Side-chain swaps in a nanobody against a STAS domain protein

The target is a STAS domain-containing protein from Micromonosporaceae, possibly a single domain of it: MQASDPIAGLWVVADTAADGVLTLTMTGELSITTAETARTQLTALLERSPAPQARLDLSGLDFCDLAGLRLLLHVSAQTAAAGRAVRVSAASPAVDYLLTLTRTAPSLGYQPAAESPPDGTRSA

The starting nanobody, numbered sequentially along the chain like the target, is: QVQLQESGGGLVQAGGSLRLSCAASGNYNSSFRTGWYRQAPGKEREFVAGITRRGTYYADSVKGRFTISRDNAKNTVYLQMNSLKPEDTAVYYCAARRPGSSVYYWGQGTQVTVSS

Backbone model:
Amino acid sequence: MQASDPIAGLWVVADTAADGVLTLTMTGELSITTAETARTQLTALLERSPAPQARLDLSGLDFCDLAGLRLLLHVSAQTAAAGRAVRVSAASPAVDYLLTLTRTAPSLGYQPAAESPPDGTRSA
Amino acid sequence: QVQLQESGGGLVQAGGSLRLSCAASGNYNSSFRTGWYRQAPGKEREFVAGITRRGTYYADSVKGRFTISRDNAKNTVYLQMNSLKPEDTAVYYCAARRPGSSVYYWGQGTQVTVSS
């Protein structure tokens, strides 16, 4: 079993964009069952990269509980203490709802969907 | 309980195509993470493709050649395998798992053999 695949529970992929920003894409679930694996993988990927900024793409997480949220906040605080910016650039509906409900979106640099203009707005 | 039954395996020439089916019964629904793993002789089982409520996911070795899809009315997940190579030869297993649970459900496996 691969810890990073979406059926096994968590799948994390790292990519550095042309602008030098590290993107960490998480797929599956971030929960009490996967949080320690996530902590280990995120820490290793962040230590391996010299990028001063990182984006967390959480659009592939179909489940997140309070243990998962605690991990995200912990990683964000740890990286900020080290002088790096880490922010959530995208979130699944489940994650968006959790960050909105707990009022933690600002701590993760995330703009919840309820606070964004609706898609499909047009001048005509 | 969930039961998974694979079908569609067989022998095919390199460059050919096969479509695997995974029929789920019991307490299965579309919220389950469902997909395919494969195991070649003497190798560890590896992830091939998965489907969740958020989308579809593929191992790098099969991207562009394999397509996973789900028919929610039939509780069936498909793996369309195109441009098959001898290295795709393996037993293919369907797997399913409910979000938040550590419990896996597995099919019995179906053999895919790609000859040169």

All structures here are computed, and every outcome comes from comparing predicted interfaces rather than from measurement.

The first mutant carries N29S and S31N in CDR1, R54Y in CDR2 and S102G in CDR3, and its predicted binding is essentially unchanged. Binder positions 29, 31 and 102 make no steady contact before or after. Y54 keeps the arginine's packing against target G60 and D62 and also reaches L61, S92 and P93, but the wider footprint brings no evident benefit. The starting design remains the parent, the best design so far and the basis for the next mutant.

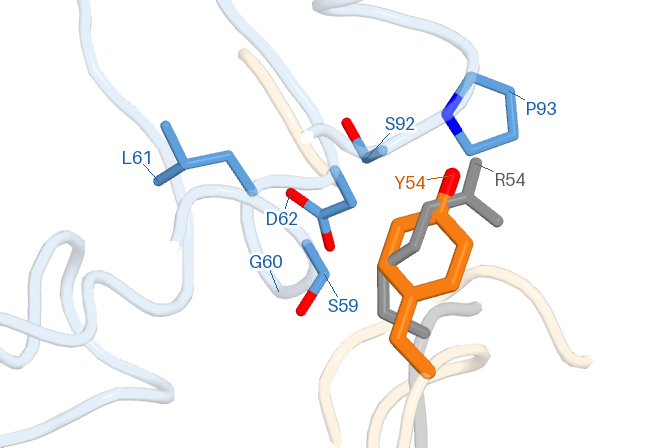
R54Y beside target G60, L61, D62, S92 and P93, with the old side chain in gray, the new one in orange and target residues in blue. In every panel, a dashed line is a polar contact in that particular model; the text goes by what most predictions agree on, which may be fewer bonds.

With Y104L in CDR3, predicted affinity increases. The tyrosine packs against target I7 and A8, whereas the smaller leucine only grazes them, and binder R97 loses its hydrogen bond to the I7 backbone. These contacts do not explain the gain. The mutant becomes the parent.

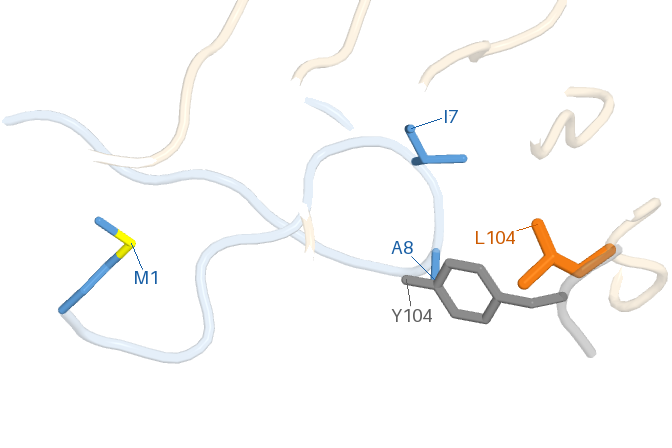
Y104L near target I7 and A8.

Combining Y57W in CDR2 with P99N in CDR3 is expected to reduce affinity. Tryptophan still lies against target P6, W11 and T27, but it lacks the tyrosine's hydroxyl and loses the hydrogen bond to T27. Position 99 moves from target D62 to F63, and binder F47 leaves target W11. The lost hydrogen bond may matter, although neither swap is tested alone.

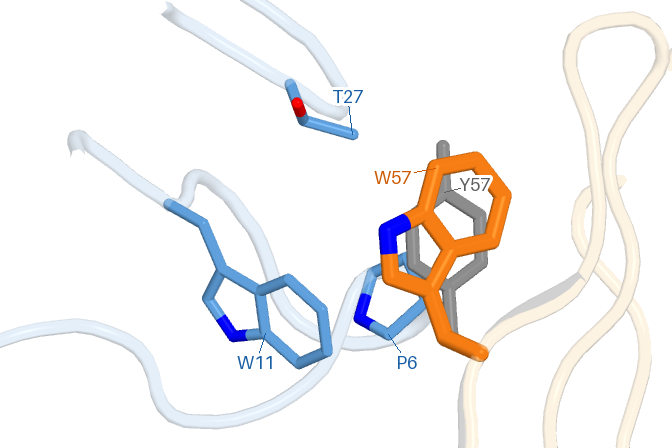
Y57W with target P6, W11 and T27, the old binder overlaid on the new pose.

The CDR3 swap L104I comes out behind in the prediction. Isoleucine brushes only target I7, where leucine also brushes A8. Elsewhere, binder F47, R54 and P99 lose packing on target W11, G60 and D62, respectively, while new contacts form with target S4, P6 and T33. Branching closer to the backbone may alter how the loop sits, so L104 stays.

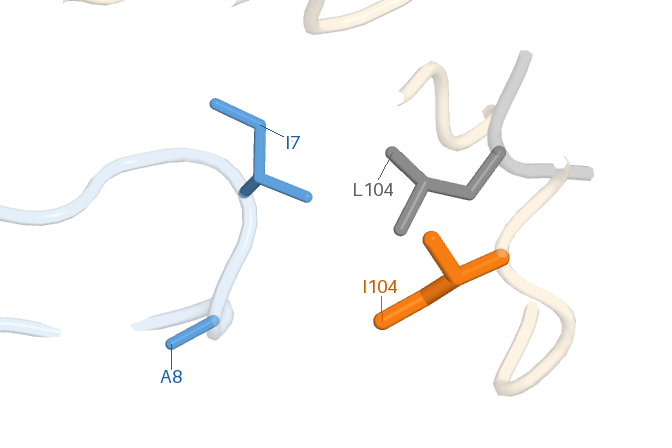
L104I near target I7 and A8.

Predicted binding is improved when R33P in CDR1, R54K and Y58I in CDR2, and S102R in CDR3 are made together. The pose shifts. R33 forms salt bridges with target E29 and D62 and hydrogen bonds to the P6 and I7 backbone, whereas proline simply rests on I7. CDR3 now meets the acidic pair: R102 pairs with target E29 and packs on F63, which the serine does not do, and binder R97 gains a salt bridge to D62.

K54 keeps the hydrogen bond to target S59 but gives up the salt bridge to D57, and position 58 remains at the fringe of target W11. Positive charge may be better placed on CDR3, though no single swap can take the credit. All four pass into the new parent.

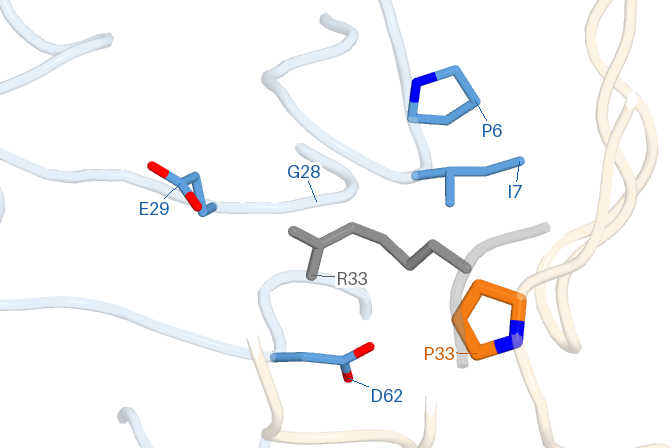
R33P with target P6, I7, G28, E29 and D62.

P33R in CDR1 together with R102G in CDR3 is predicted to be harmful. R33 recovers its backbone hydrogen bonds and its salt bridges to target E29 and D62. Glycine, however, cannot replace R102 against target E29 and F63, and binder R97 loses its bonds to I7 and D62. The arginine thus seems more useful at 102 than at 33, despite its richer contacts at 33.

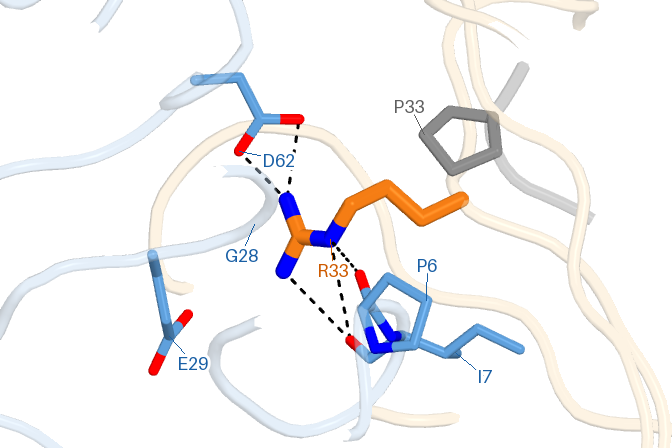
P33R with target P6, I7, G28, E29 and D62.

The adjacent CDR3 swaps P99Y and G100P are expected to enhance affinity. Both old residues merely skim target D62. Y99 packs against E29 and D62 and hydrogen bonds to E29, while P100 makes no steady contact but may stiffen the loop. Framework residues Y37 and F47 regain packing on target I7, and Y37 bonds to the A8 backbone, although binder R97 loses its salt bridge to D62. Both swaps are carried forward, and their separate shares are unknown.

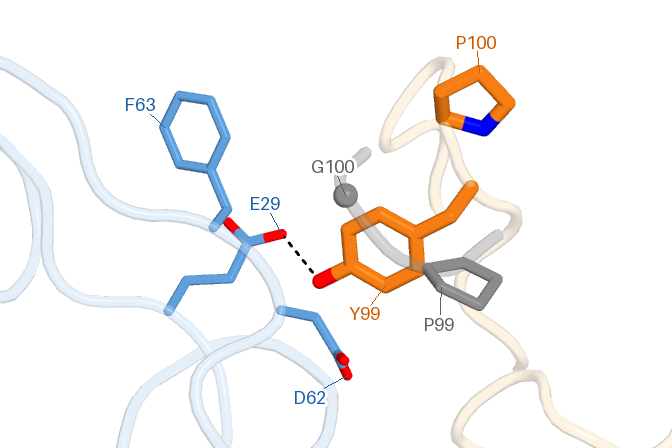
P99Y and G100P near target E29, D62 and F63, the old binder overlaid on the new pose.

A mutant with P33M in CDR1, R53M and K54L in CDR2, and Y99K in CDR3 falls far behind in the prediction. It has no reliable docked structure, so only the parent's contacts can be read. There, R53 pairs with target D62, and both R53 and K54 hydrogen bond to S59. Methionine and leucine side chains can do neither job, a plausible cost alongside the loss of the Y99 ring.

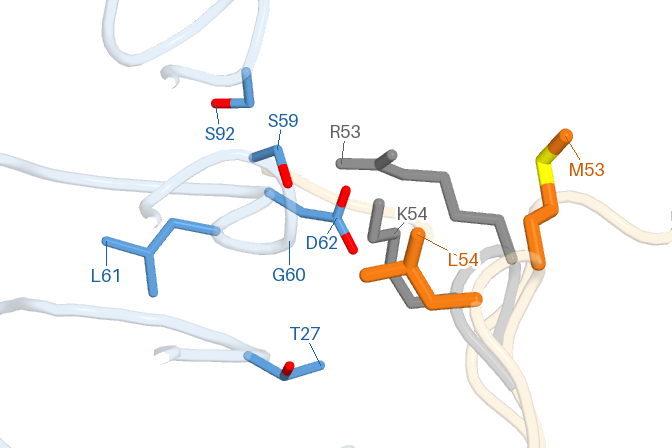
K54L and R53M near target S59, G60 and D62, the mutant overlaid on the parent's pose.

Predicted affinity decreases sharply with P33R in CDR1, I58Y in CDR2, and Y99P and R102I in CDR3. R33 and binder R97 gain salt bridges to target D62, but binder R53 loses its own. P99 touches D62 without reaching E29, I102 has no steady partner, and position 58 stays peripheral. The new charge pairs apparently fail to make up for what is lost around target E29 and F63.

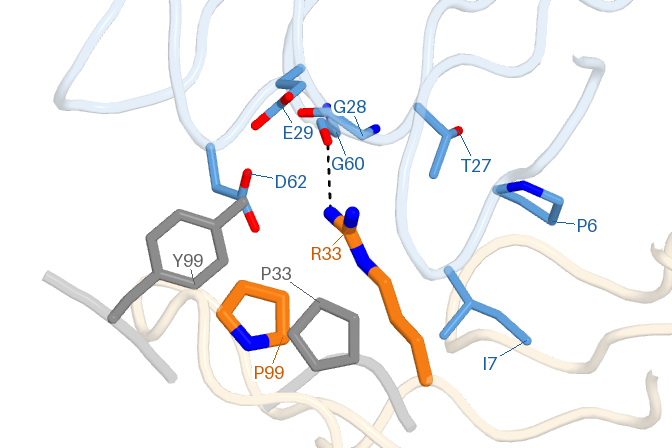
P33R and Y99P with target I7, E29, G60 and D62.

G50I in CDR2, joined by Y99S, R102E and L104D in CDR3, is expected to reduce affinity greatly, and no dependable pose emerges. The swaps remove the tyrosine and arginine that hold target E29 and add negative charge to the loop facing E29 and D62. Repulsion is a likely contributor, and I50 may also crowd target I7.

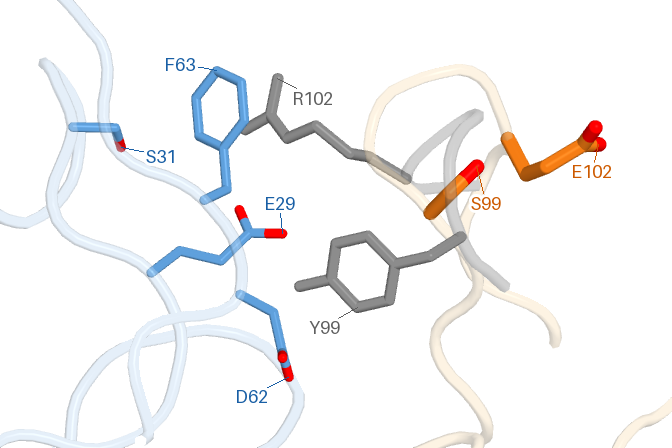
Y99S and R102E near target E29, D62 and F63, the mutant overlaid on the parent's pose.

R102Y alone, in CDR3, is predicted to be very harmful. The ring packs against target E29, D62 and F63, and a hydrogen bond forms to the G28 backbone, but the salt bridge to E29 is gone. Binder Y99 also switches its hydrogen bond from E29 to D62, and binder R97 stops packing on E29. Extra neutral contact seems a poor substitute for a positive charge here.

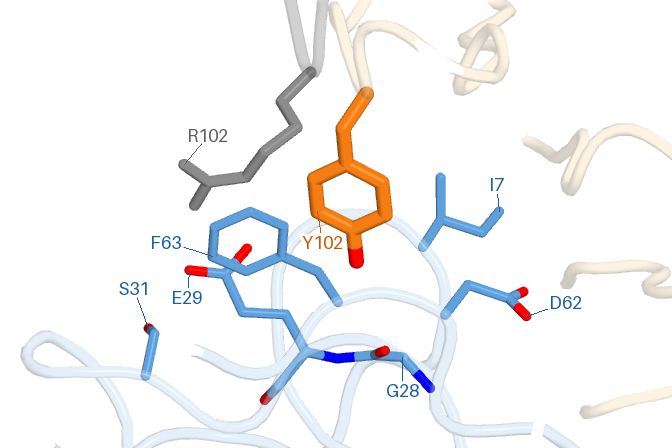
R102Y with target G28, E29, D62 and F63.

Predicted binding is also much reduced by the single CDR3 swap Y99D. Aspartate makes no steady contact, so the tyrosine's packing on target E29 and D62 and its hydrogen bond to E29 all disappear. A short, negative side chain probably suits this acidic patch in neither reach nor charge.

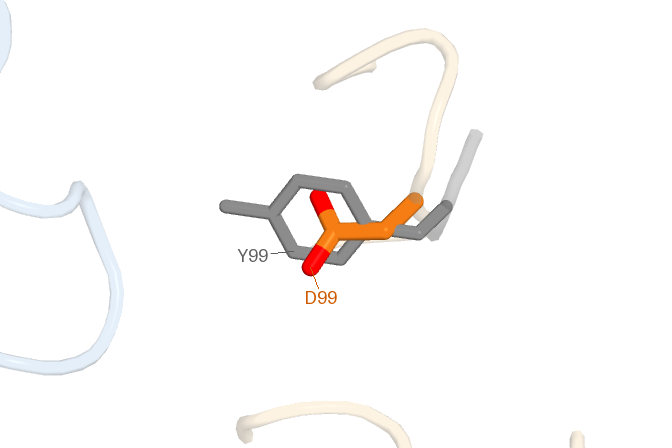
Y99D, the old binder overlaid on the new pose, with no target residue close enough to be drawn.

Pairing K54R in CDR2 with R102I in CDR3 causes a large drop in predicted affinity and leaves the pose uncertain. Arginine at 54 keeps the charge and reaches target S59 and G60 in an earlier parent. Suspicion therefore falls more on I102, which cannot form a salt bridge with target E29.

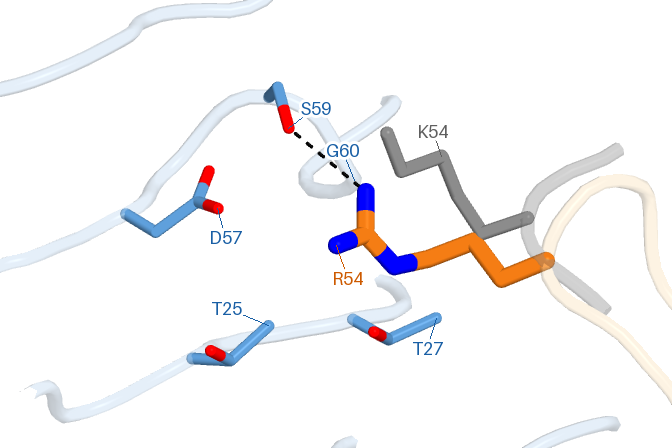
K54R near target T27, D57, S59 and G60.

With G35A in CDR1 and R102N in CDR3, the mutant comes out far behind in the prediction, again without a trustworthy pose. Asparagine is polar, but too short and uncharged to mimic R102 at target E29 and F63. Alanine adds a methyl group close to target I7, with an effect that cannot be separated.

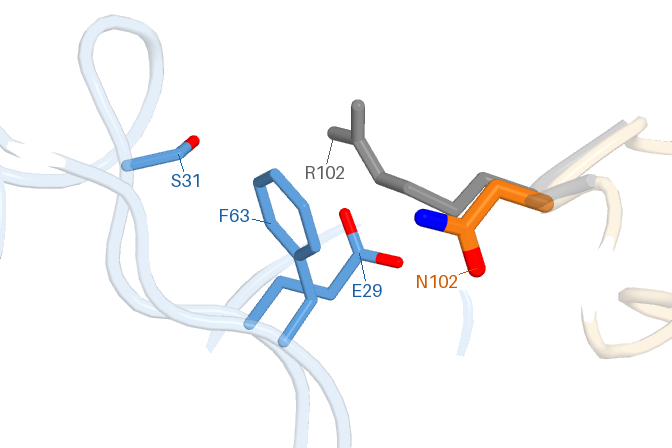
R102N near target E29, S31 and F63, the mutant overlaid on the parent's pose.

The CDR3 pair Y99P and R102G strongly reduces predicted binding. Proline has no steady contact and glycine only grazes target D62 and F63, so neither holds E29 as the old residues do. Binder Y37 and F47 also slip off target I7. A new salt bridge between binder K54 and target D57 evidently does not compensate.

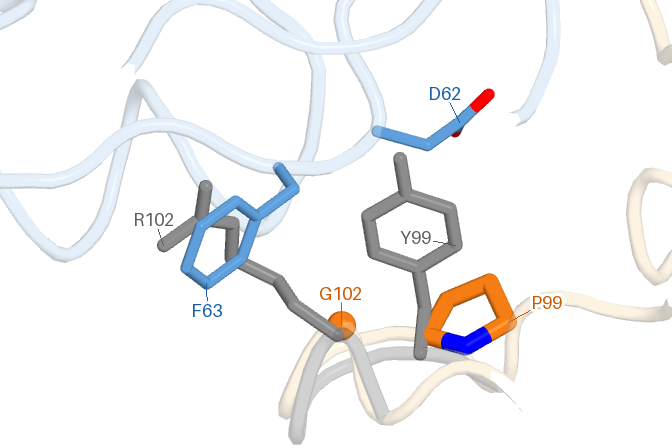
Y99P and R102G near target D62 and F63, the old binder overlaid on the new pose.

T34M and G35W in CDR1, Y57S in CDR2 and R97L in CDR3 are together expected to reduce affinity severely. The complex cannot be modelled with confidence. In the parent, R97 links the target's I7 and A8 backbone to E29, which leucine's nonpolar side chain cannot do. Serine removes the ring lying on target P6, W11 and T27, and tryptophan may not fit beside I7. Any of these could be responsible.

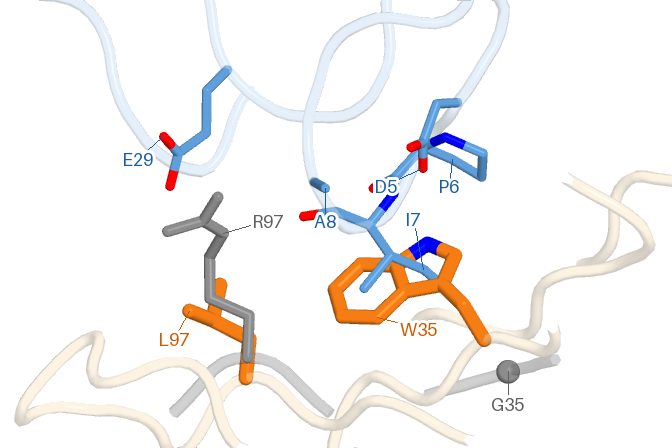
R97L and G35W near target I7, A8 and E29, the mutant overlaid on the parent's pose.

For R102L in CDR3, predicted affinity decreases, though less steeply than for R102Y. Leucine packs against target F63 and E29, but the salt bridge is lost, as is binder Y99's hydrogen bond to E29. Both single swaps keep the F63 contact, which suggests that arginine's advantage lies in its charged tip.

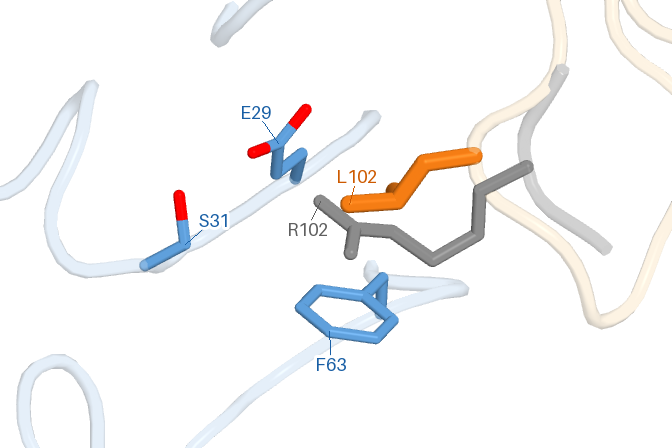
R102L with target E29, S31 and F63.

P33V in CDR1 with R97T, Y99R and L104F in CDR3 is predicted to be very harmful, and gives no credible pose. Threonine is probably too short to span the target's I7 backbone and E29 as R97 does. Although R99 keeps the loop's net charge the same, that is not enough in this combination.

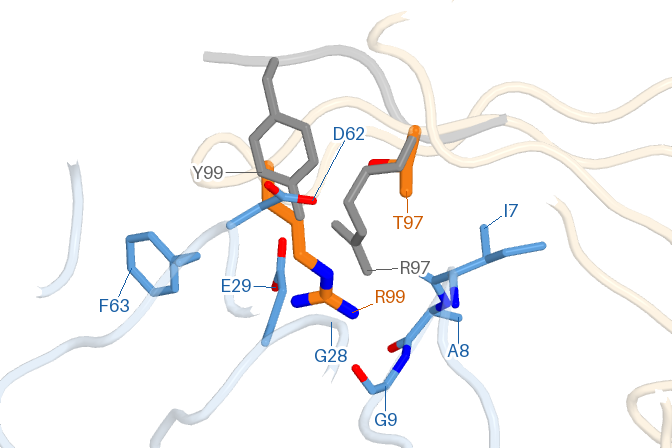
Y99R and R97T near target I7, A8, E29 and D62, the mutant overlaid on the parent's pose.

Predicted binding is greatly reduced by G50S and I58Y in CDR2 with Y99F and R102P in CDR3, and the pose is again unresolved. Phenylalanine lacks the hydroxyl that Y99 can offer target E29, while proline removes the charge at 102 and constrains the backbone. Weakening both links to E29 is a plausible cause.

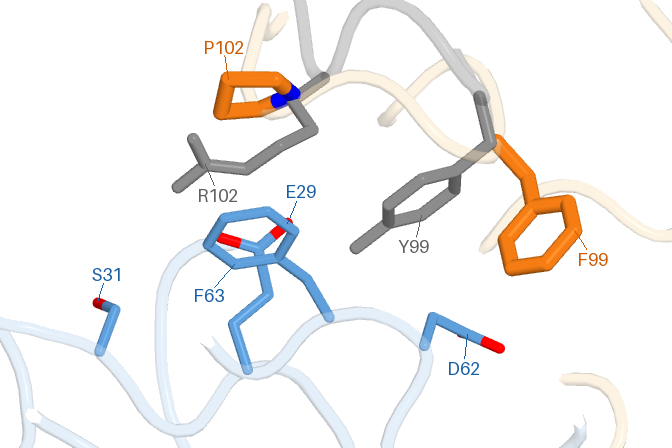
Y99F and R102P near target E29, D62 and F63, the mutant overlaid on the parent's pose.

The best design overall carries R33P, R54K, Y58I, P99Y, G100P, S102R and Y104L. It has a confidently modelled interface and comes out far ahead of the start in the prediction.

Its sequence is: QVQLQESGGGLVQAGGSLRLSCAASGNYNSSFPTGWYRQAPGKEREFVAGITRKGTYIADSVKGRFTISRDNAKNTVYLQMNSLKPEDTAVYYCAARRYPSRVLYWGQGTQVTVSS

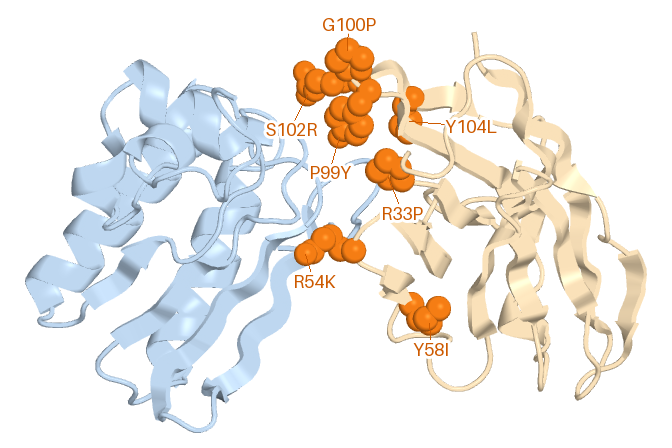
The final complex, with the target in pale blue, the binder in pale orange and side chains that differ from the start as orange spheres.

The predictions favor a binder that meets the target's acidic E29 and D62 with well-placed positive charge. The clearest case is R102, which pairs with E29 and lies against F63. Beside it, they favor a tyrosine at 99 that covers both acids and hydrogen bonds to E29. Binder R97 ties E29 to the I7 and A8 backbone, while R53 and K54 engage target D62, S59 and G60, though these binder residues are changed only in combinations.

In the modelled complex, the target's D5 to A8 stretch, W11 and T27 are covered by the binder's aromatic Y37, F47 and Y57, with compact P33 against I7. At 104, leucine is preferred to tyrosine or isoleucine. The predictions argue against acidic residues facing the acidic patch, against trading R102 for a neutral side chain, and against choosing a residue just because it makes more contacts.